# Mutations at the interface of a nanobody and a bacterial ABM domain

The target is a bacterial ABM domain-containing protein: MYTFETQATIVKSKLKKGNEMYSIIWRYEVKKKNQVRFETEYGKKGTWAKLFRDSDKYLGSFLHKNKDTTDIYLLIDTWTDERSYEDFKHANREAYDILCYKFEKLYEAEEKIGLFNLVQ

The starting binder is a nanobody (VHH): EVQLVESGGGLVQPGGSLRLSCAASGFAFKYFAMAWFRQAPGKEREFVAESIIPQIINYGASVVGRFTMSRDDSKNTVYLQMNSLRAEDTAVYYCAAGDFGREDDVYDYWGQGTLVTVSS

Backbone model:
Amino acid sequence: MYTFETQATIVKSKLKKGNEMYSIIWRYEVKKKNQVRFETEYGKKGTWAKLFRDSDKYLGSFLHKNKDTTDIYLLIDTWTDERSYEDFKHANREAYDILCYKFEKLYEAEEKIGLFNLVQ
Amino acid sequence: EVQLVESGGGLVQPGGSLRLSCAASGFAFKYFAMAWFRQAPGKEREFVAESIIPQIINYGASVVGRFTMSRDDSKNTVYLQMNSLRAEDTAVYYCAAGDFGREDDVYDYWGQGTLVTVSS
């Protein structure tokens, strides 16, 4: 079982001196009927995480459910740097696009909140 | 017309190996999860393995480490390499195809099955 503190420890153990730690934050609206499947596929043991783990630059996916508005999720995908993330998408474009196509049915809305670097 | 045709079943001694094949036609193969299930006499159908895309393969606990699934999207074919076979692996093995590719009720198409018998 992973806690927030355990996840932070895993991320720190993968970072090297000088790394930026790059995060992409997504917001999803997911109807109740799809939430179990959505959490499975977008969570740390899901299909997205399994795809990204082919890269040693992938640091993890951290899915959060809003406590008050329970149809709303935030997903934080974390990589060592932006270039590694973009290079991975380019090298795996077909697999990435197929998964997007397959899983877009699980949510009502997807919004990229933004791209973030760790402030050290 | 959707068709899934399994082959490669037979009689094998404990500790032996077999390779099953499933030829698929009638649908856009690369957009479907492909799976193997098995059913022993008098038991419920059991999940064996699934391939959501060629890079992402999930296994049932009873076969992990012994069975290897693969898919060749260019040939519309899935394979199951079964090693270290045990008497409890005796079953009819079924190929299945579905949109979301999980252990739940997402597999819409099923083959006729191929019998694997593991006996001295």
């Amino acid at each position: 079982m992973y806690t927030f503190e355990t996840q932070a420890t895993i991320v720190k153990s993968k970072l090297k001196k000088g790394n930026e730690m790059y995060s992409i934050i997504w917001r999803y609206e997911v109807k109740k009927k799809n939430q179990v499947r959505f959490e499975t596929e977008y969570g740390k043991k899901g299909t997205w995480a399994k795809l990204f783990r082919d890269s040693d630059k992938y640091l993890g996916s951290f899915l959060h459910k809003n406590k008050d508005t329970t149809d709303i999720y935030l997903l934080i995908d974390t990589w060592t740097d932006e270039r590694s993330y973009e290079d991975f998408k380019h090298a795996n474009r077909e697999a990435y696009d197929i998964l997007c196509y397959k899983f877009e049915k699980l949510y009502e809305a997807e919004e990229k909140i933004g791209l973030f670097n760790l402030v050290q | 017309e959707v068709q899934l045709v399994e082959s490669g079943g037979g009689l094998v001694q404990p500790g032996g190996s077999l390779r099953l094949s499933c030829a698929a036609s009638g649908f856009a193969f690369k957009y479907f999860a492909m799976a193997w299930f098995r059913q022993a006499p008098g038991k419920e159908r059991e999940f064996v393995a699934e391939s959501i895309i060629p890079q992402i393969i999930n296994y049932g606990a009873s076969v992990v480490g012994r069975f290897t699934m693969s898919r060749d999207d260019s040939k519309n074919t899935v394979y199951l390499q079964m090693n270290s076979l045990r008497a409890e692996d005796t079953a009819v093995y079924y190929c299945a195809a579905g949109d979301f590719g999980r252990e739940d009720d997402v597999y819409d198409y099923w083959g006729q099955g191929t019998l694997v018998t593991v006996s001295s």

The site is helical and includes target R37, T47, K50, L51 and the stretch from N92 to L106. It combines nonpolar side chains with charged ones, mostly lysines, and the binder approaches it with all three CDR loops. Numbering is sequential along each chain and follows no antibody scheme.

All structures and outcomes here are computed predictions, unverified by experiment. Each step mutates the reference, meaning the best design so far, and is compared with it.

## CDR1 and CDR3 near target Y101 and K102

Step 1 alters the binder by Y31N, which is predicted to loosen its grip. In CDR1, Y31 rests against target I98 and Y101 and makes a backbone hydrogen bond to target K102. With asparagine, the binder has no reliable placement. A small polar amide is probably a poor cover for this nonpolar patch. Y31 stays.

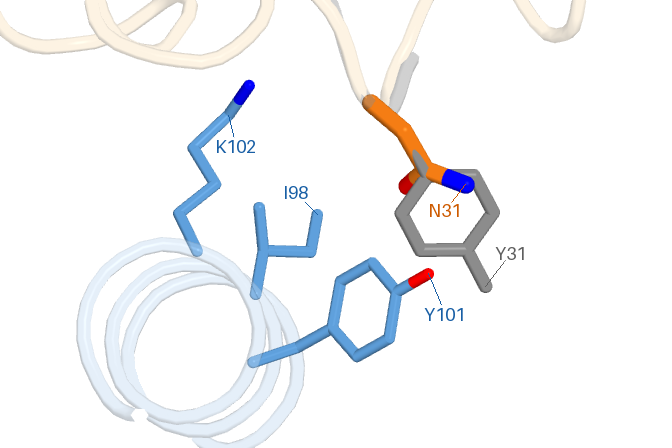
Y31N near target I98, Y101 and K102, with the old side chain gray, the new one orange and target residues blue, as in all close-ups. In every panel, a dashed line is a polar contact in that particular model; the text goes by what most predictions agree on, which may be fewer bonds.

In step 2, the computed outcome of F100V is essentially no change in engagement. This CDR3 phenylalanine touches target R37, K102 and F103, with a backbone hydrogen bond to R37. Valine instead lies against target Y101 and K102, which suggests that the loop can settle in more than one way. The mutation is not kept.

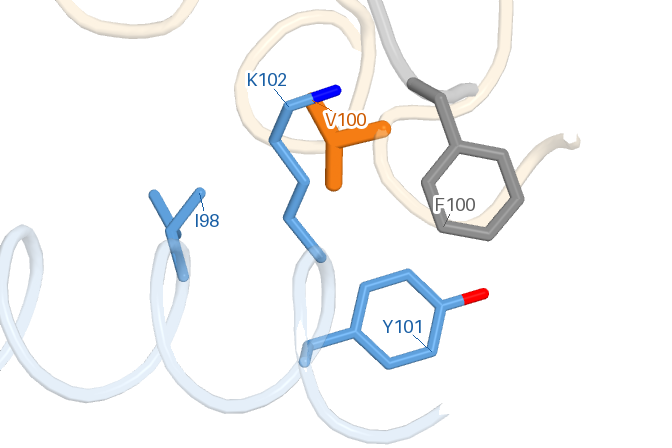
F100V with target I98, Y101 and K102, the old binder overlaid on the new pose.

## CDR2 across the helices

The I56Y/V106E form of the binder, in step 3, is predicted to grip far less tightly. CDR2 residue I56 sits against target T47, K50 and L51, while V106 in CDR3 makes no lasting contact. The double mutant has no dependable pose. Tyrosine may be too bulky here, or the new charge may disturb CDR3, but the effects cannot be separated. Both are discarded.

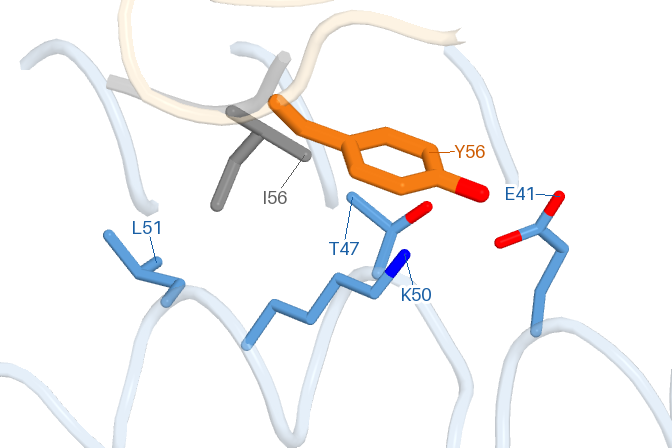
I56Y with target E41, T47, K50 and L51.

There is reason to expect that I53G, in step 4, makes binding much weaker. Binder I53 covers target A95, I98 and L99, and without its side chain the model cannot place the binder with confidence. Glycine presumably leaves this hydrophobic patch bare and makes CDR2 more flexible. The reference is unchanged.

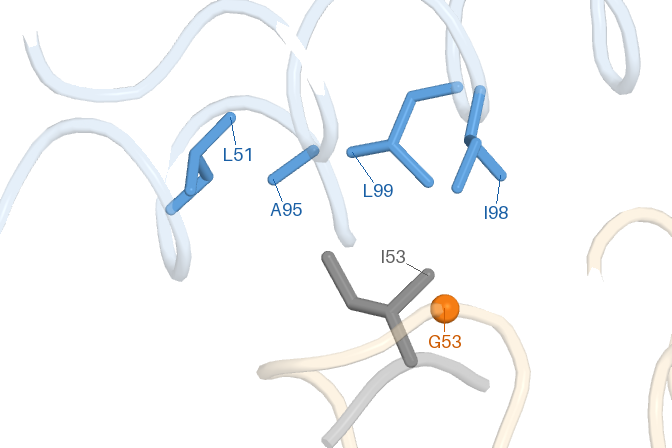
I53G with target L51, A95, I98 and L99.

Step 5 introduces I52L, which leaves the predicted grip about as it was. In CDR2, isoleucine touches target T47, whereas leucine reaches target K102 and F103. One packing contact appears to compensate for the other, and I52 stays.

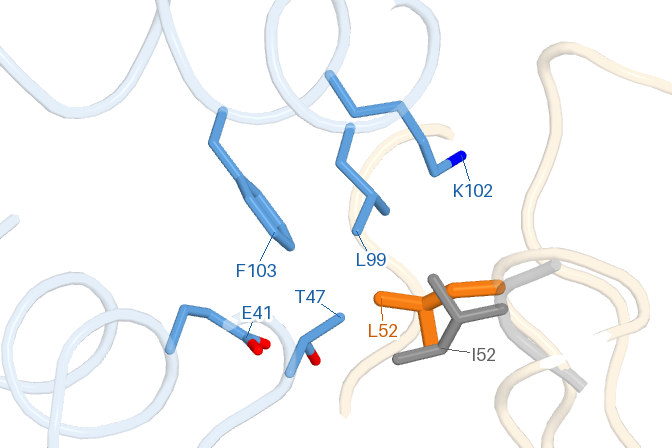
I52L with target E41, T47, L99, K102 and F103.

## CDR3 near target K105 and CDR2 near L99

For D104F, in step 6, the modelled outcome is no appreciable change. Binder D104 has no stable partner, while phenylalanine lies against target R37 and L106. The added contact brings no evident benefit, so the mutation is dropped.

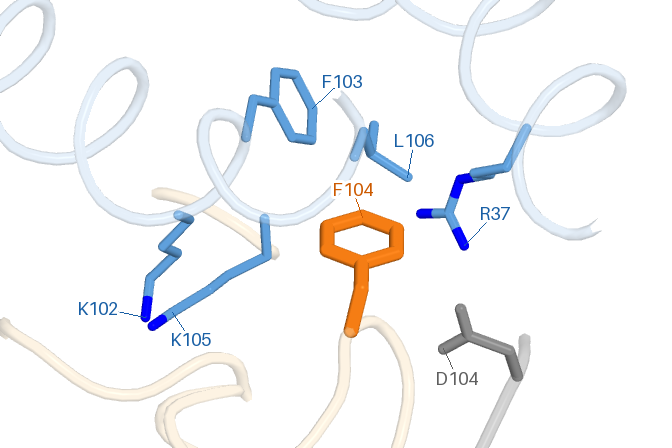
D104F with target R37, K102, F103, K105 and L106, the old binder overlaid on the new pose.

In step 7, the I53V/E103I form is predicted to grip more tightly. Valine preserves the contacts of binder position 53 with target A95, I98 and L99. In CDR3, E103 has no steady partner, but isoleucine packs against target K102, F103 and K105. Lysine has a long hydrocarbon stem, so these residues can offer a largely nonpolar surface.

The pose also shifts. Binder I52 now reaches target K102, F100 gains target Y101 and loses R37, Y31 leaves target Y101, and D104 forms a salt bridge with target K105. The new packing at position 103 is a plausible cause of the gain, although neither mutation is tested alone. The double mutant becomes the reference.

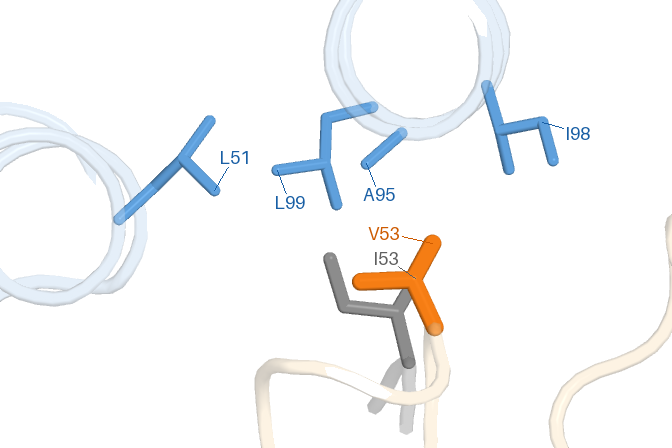
I53V with target L51, A95, I98 and L99.

## CDR1 and F100 along target E94 to K105

Y31L, in step 8, is expected to make binding neither stronger nor weaker. Leucine retains both the contact with target I98 and the backbone hydrogen bond to target K102, though binder I103 loses touch with target K105. In this pose, an aliphatic side chain seems to serve as well as the ring. Y31 is retained.

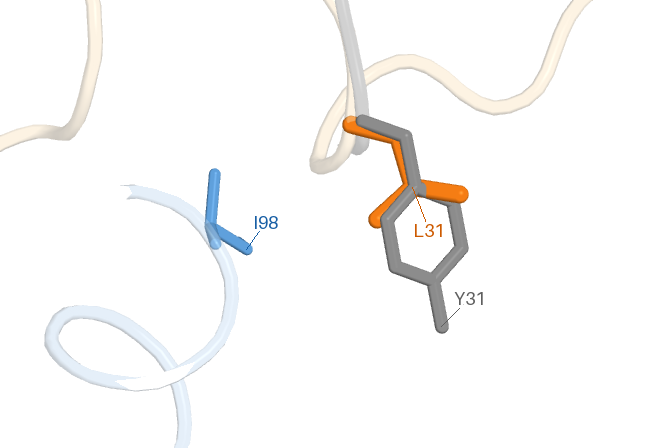
Y31L with target I98.

Step 9 changes the binder by F32Y/F100Y, and its modelled grip stays much the same. CDR1 position 32 only grazes target K102 with either ring. Y100 keeps the packing against target Y101, K102 and K105 and adds a hydrogen bond to Y101, while binder V53 loses target L99. The new bond may do little more than replace one with water. Neither mutation is carried forward.

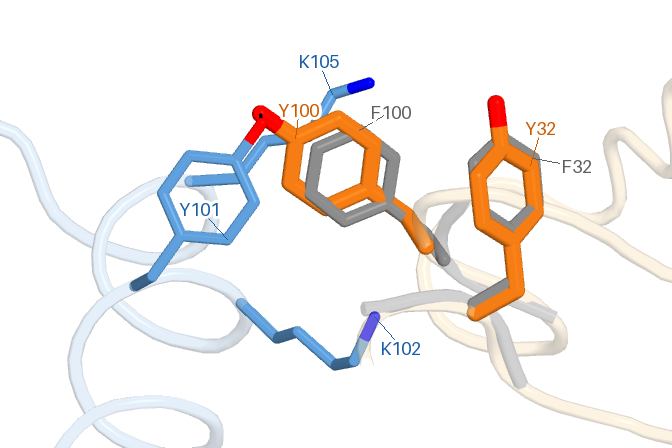
F32Y/F100Y with target Y101, K102 and K105.

The predicted outcome of K30R, in step 10, is no real change in engagement. CDR1 residue K30 lies against target E94 and forms a salt bridge with it. Arginine keeps the bridge without the packing, suggesting that either positive side chain will do. K30 stays.

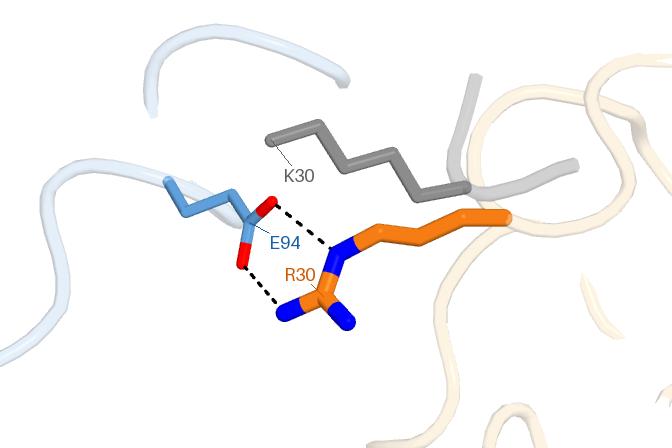
K30R with target E94.

## CDR2 beside target L51

The I56V form, in step 11, is predicted to hold the target more tightly. Valine touches the same target residues as isoleucine: T47, K50 and L51. Elsewhere, binder I52 gains target F103, Q55 gains target L51, and D99 in CDR3 forms a salt bridge with target K102. Removing a methyl group may let the loops seat more closely. I56V joins the reference.

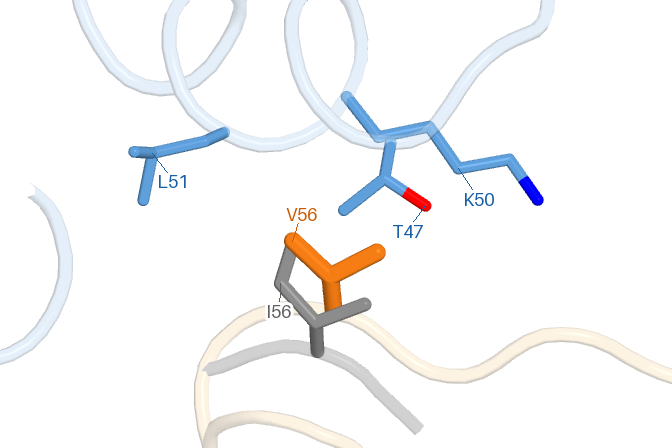
I56V with target T47, K50 and L51.

In step 12, Q55W is expected to make binding far weaker. The CDR2 glutamine rests on target L51, but with tryptophan no credible pose emerges. Although the neighboring target residue is hydrophobic, there is probably too little room for a rigid indole. Q55 is kept.

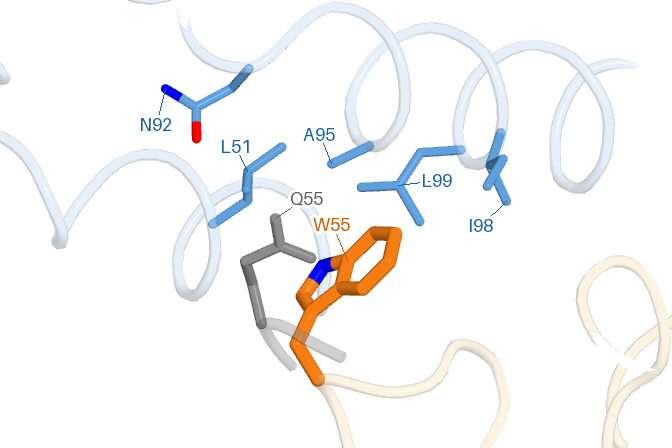
Q55W with target L51, N92, A95, I98 and L99.

## Around target R37, I98 and F103

Step 13 alters the binder by I103L, leaving its computed grip about the same. Isoleucine contacts target K102, F103, K105 and L106. Leucine keeps K102 and F103 and adds a backbone hydrogen bond to target R37. Binder I52 loses target F103, while binder R102 is no longer close to the like charge of R37. These gains and losses seem to cancel, and I103 stays.

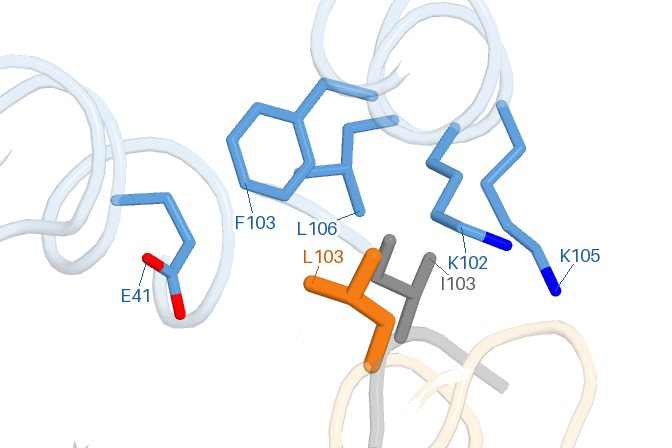
I103L with target E41, K102, F103, K105 and L106.

Step 14 returns to I52L, and the predicted outcome is an improvement. Both side chains pack against target L99, K102 and F103, and the salt bridge from binder D104 to target K105 disappears, so the contacts do not explain the gain. Leucine may fit better in the pose reached since step 5, where the same mutation was neutral. L52 enters the reference.

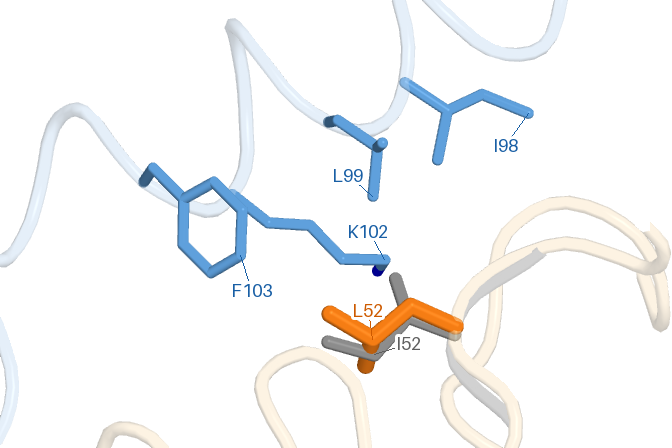
I52L with target I98, L99, K102 and F103.

The R102G form, in step 15, is predicted to grip less tightly. This CDR3 position makes a backbone hydrogen bond to target R37 with either residue, so no lost contact accounts for the result. Glycine may make the loop more costly to order on binding. Binder R102 is retained.

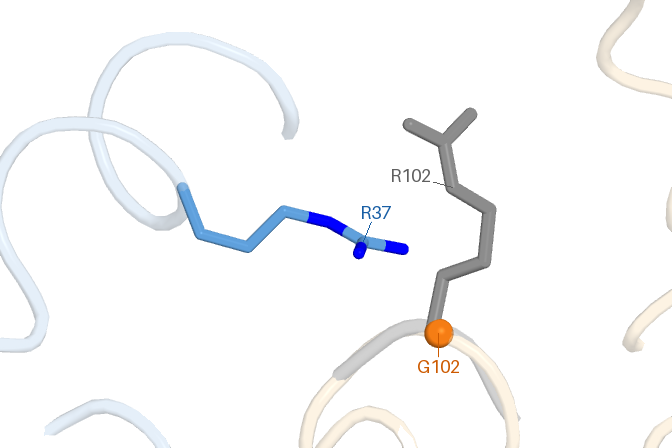
R102G with target R37.

There is reason to expect that Y31I, in step 16, leaves binding about as strong. Isoleucine keeps the backbone hydrogen bond to target K102 but gives up the packing on target I98. That contact therefore seems dispensable in this reference, where isoleucine may preserve the shape of CDR1 well enough. The mutation is not adopted.

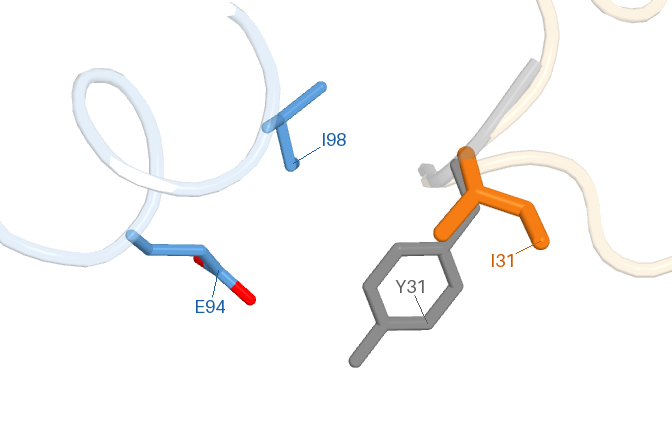
Y31I with target E94 and I98.

## The resulting design

The best design carries I52L/I53V/I56V/E103I. It has a confidently modelled interface and is predicted to bind far better than the starting nanobody.

Its sequence is: EVQLVESGGGLVQPGGSLRLSCAASGFAFKYFAMAWFRQAPGKEREFVAESLVPQVINYGASVVGRFTMSRDDSKNTVYLQMNSLRAEDTAVYYCAAGDFGRIDDVYDYWGQGTLVTVSS

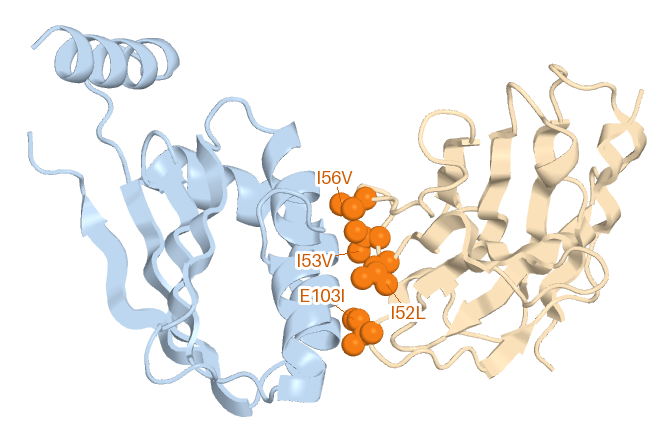
The final complex, with the target pale blue, the binder pale orange and side chains that differ from the start as orange spheres.

## What the target asks of a binder

The predictions favor compact aliphatic side chains at the center of the interface. In CDR2, these are L52 against target L99, K102 and F103, V53 against target A95, I98 and L99, and V56 against target T47, K50 and L51. In CDR3, isoleucine or leucine at position 103 covers target K102 and F103. Binder positions 31 and 100 are more permissive: tyrosine, leucine and isoleucine perform alike at 31, and position 100 accepts phenylalanine, valine or, alongside F32Y, tyrosine.

Polar contacts surround this core. Lysine or arginine at binder position 30 pairs with target E94, and D99 pairs with target K102. The backbone of binder I57 hydrogen-bonds to target K50, N58 bonds to target T47 and K50, and the backbone of R102 bonds to target R37.

The predictions disfavor glycine at binder positions 53 and 102, asparagine at 31, tryptophan at 55 and the I56Y/V106E pair. Extra contacts alone do not ensure a predicted gain, and a mutation that is neutral in one pose can be worth testing again after the pose changes.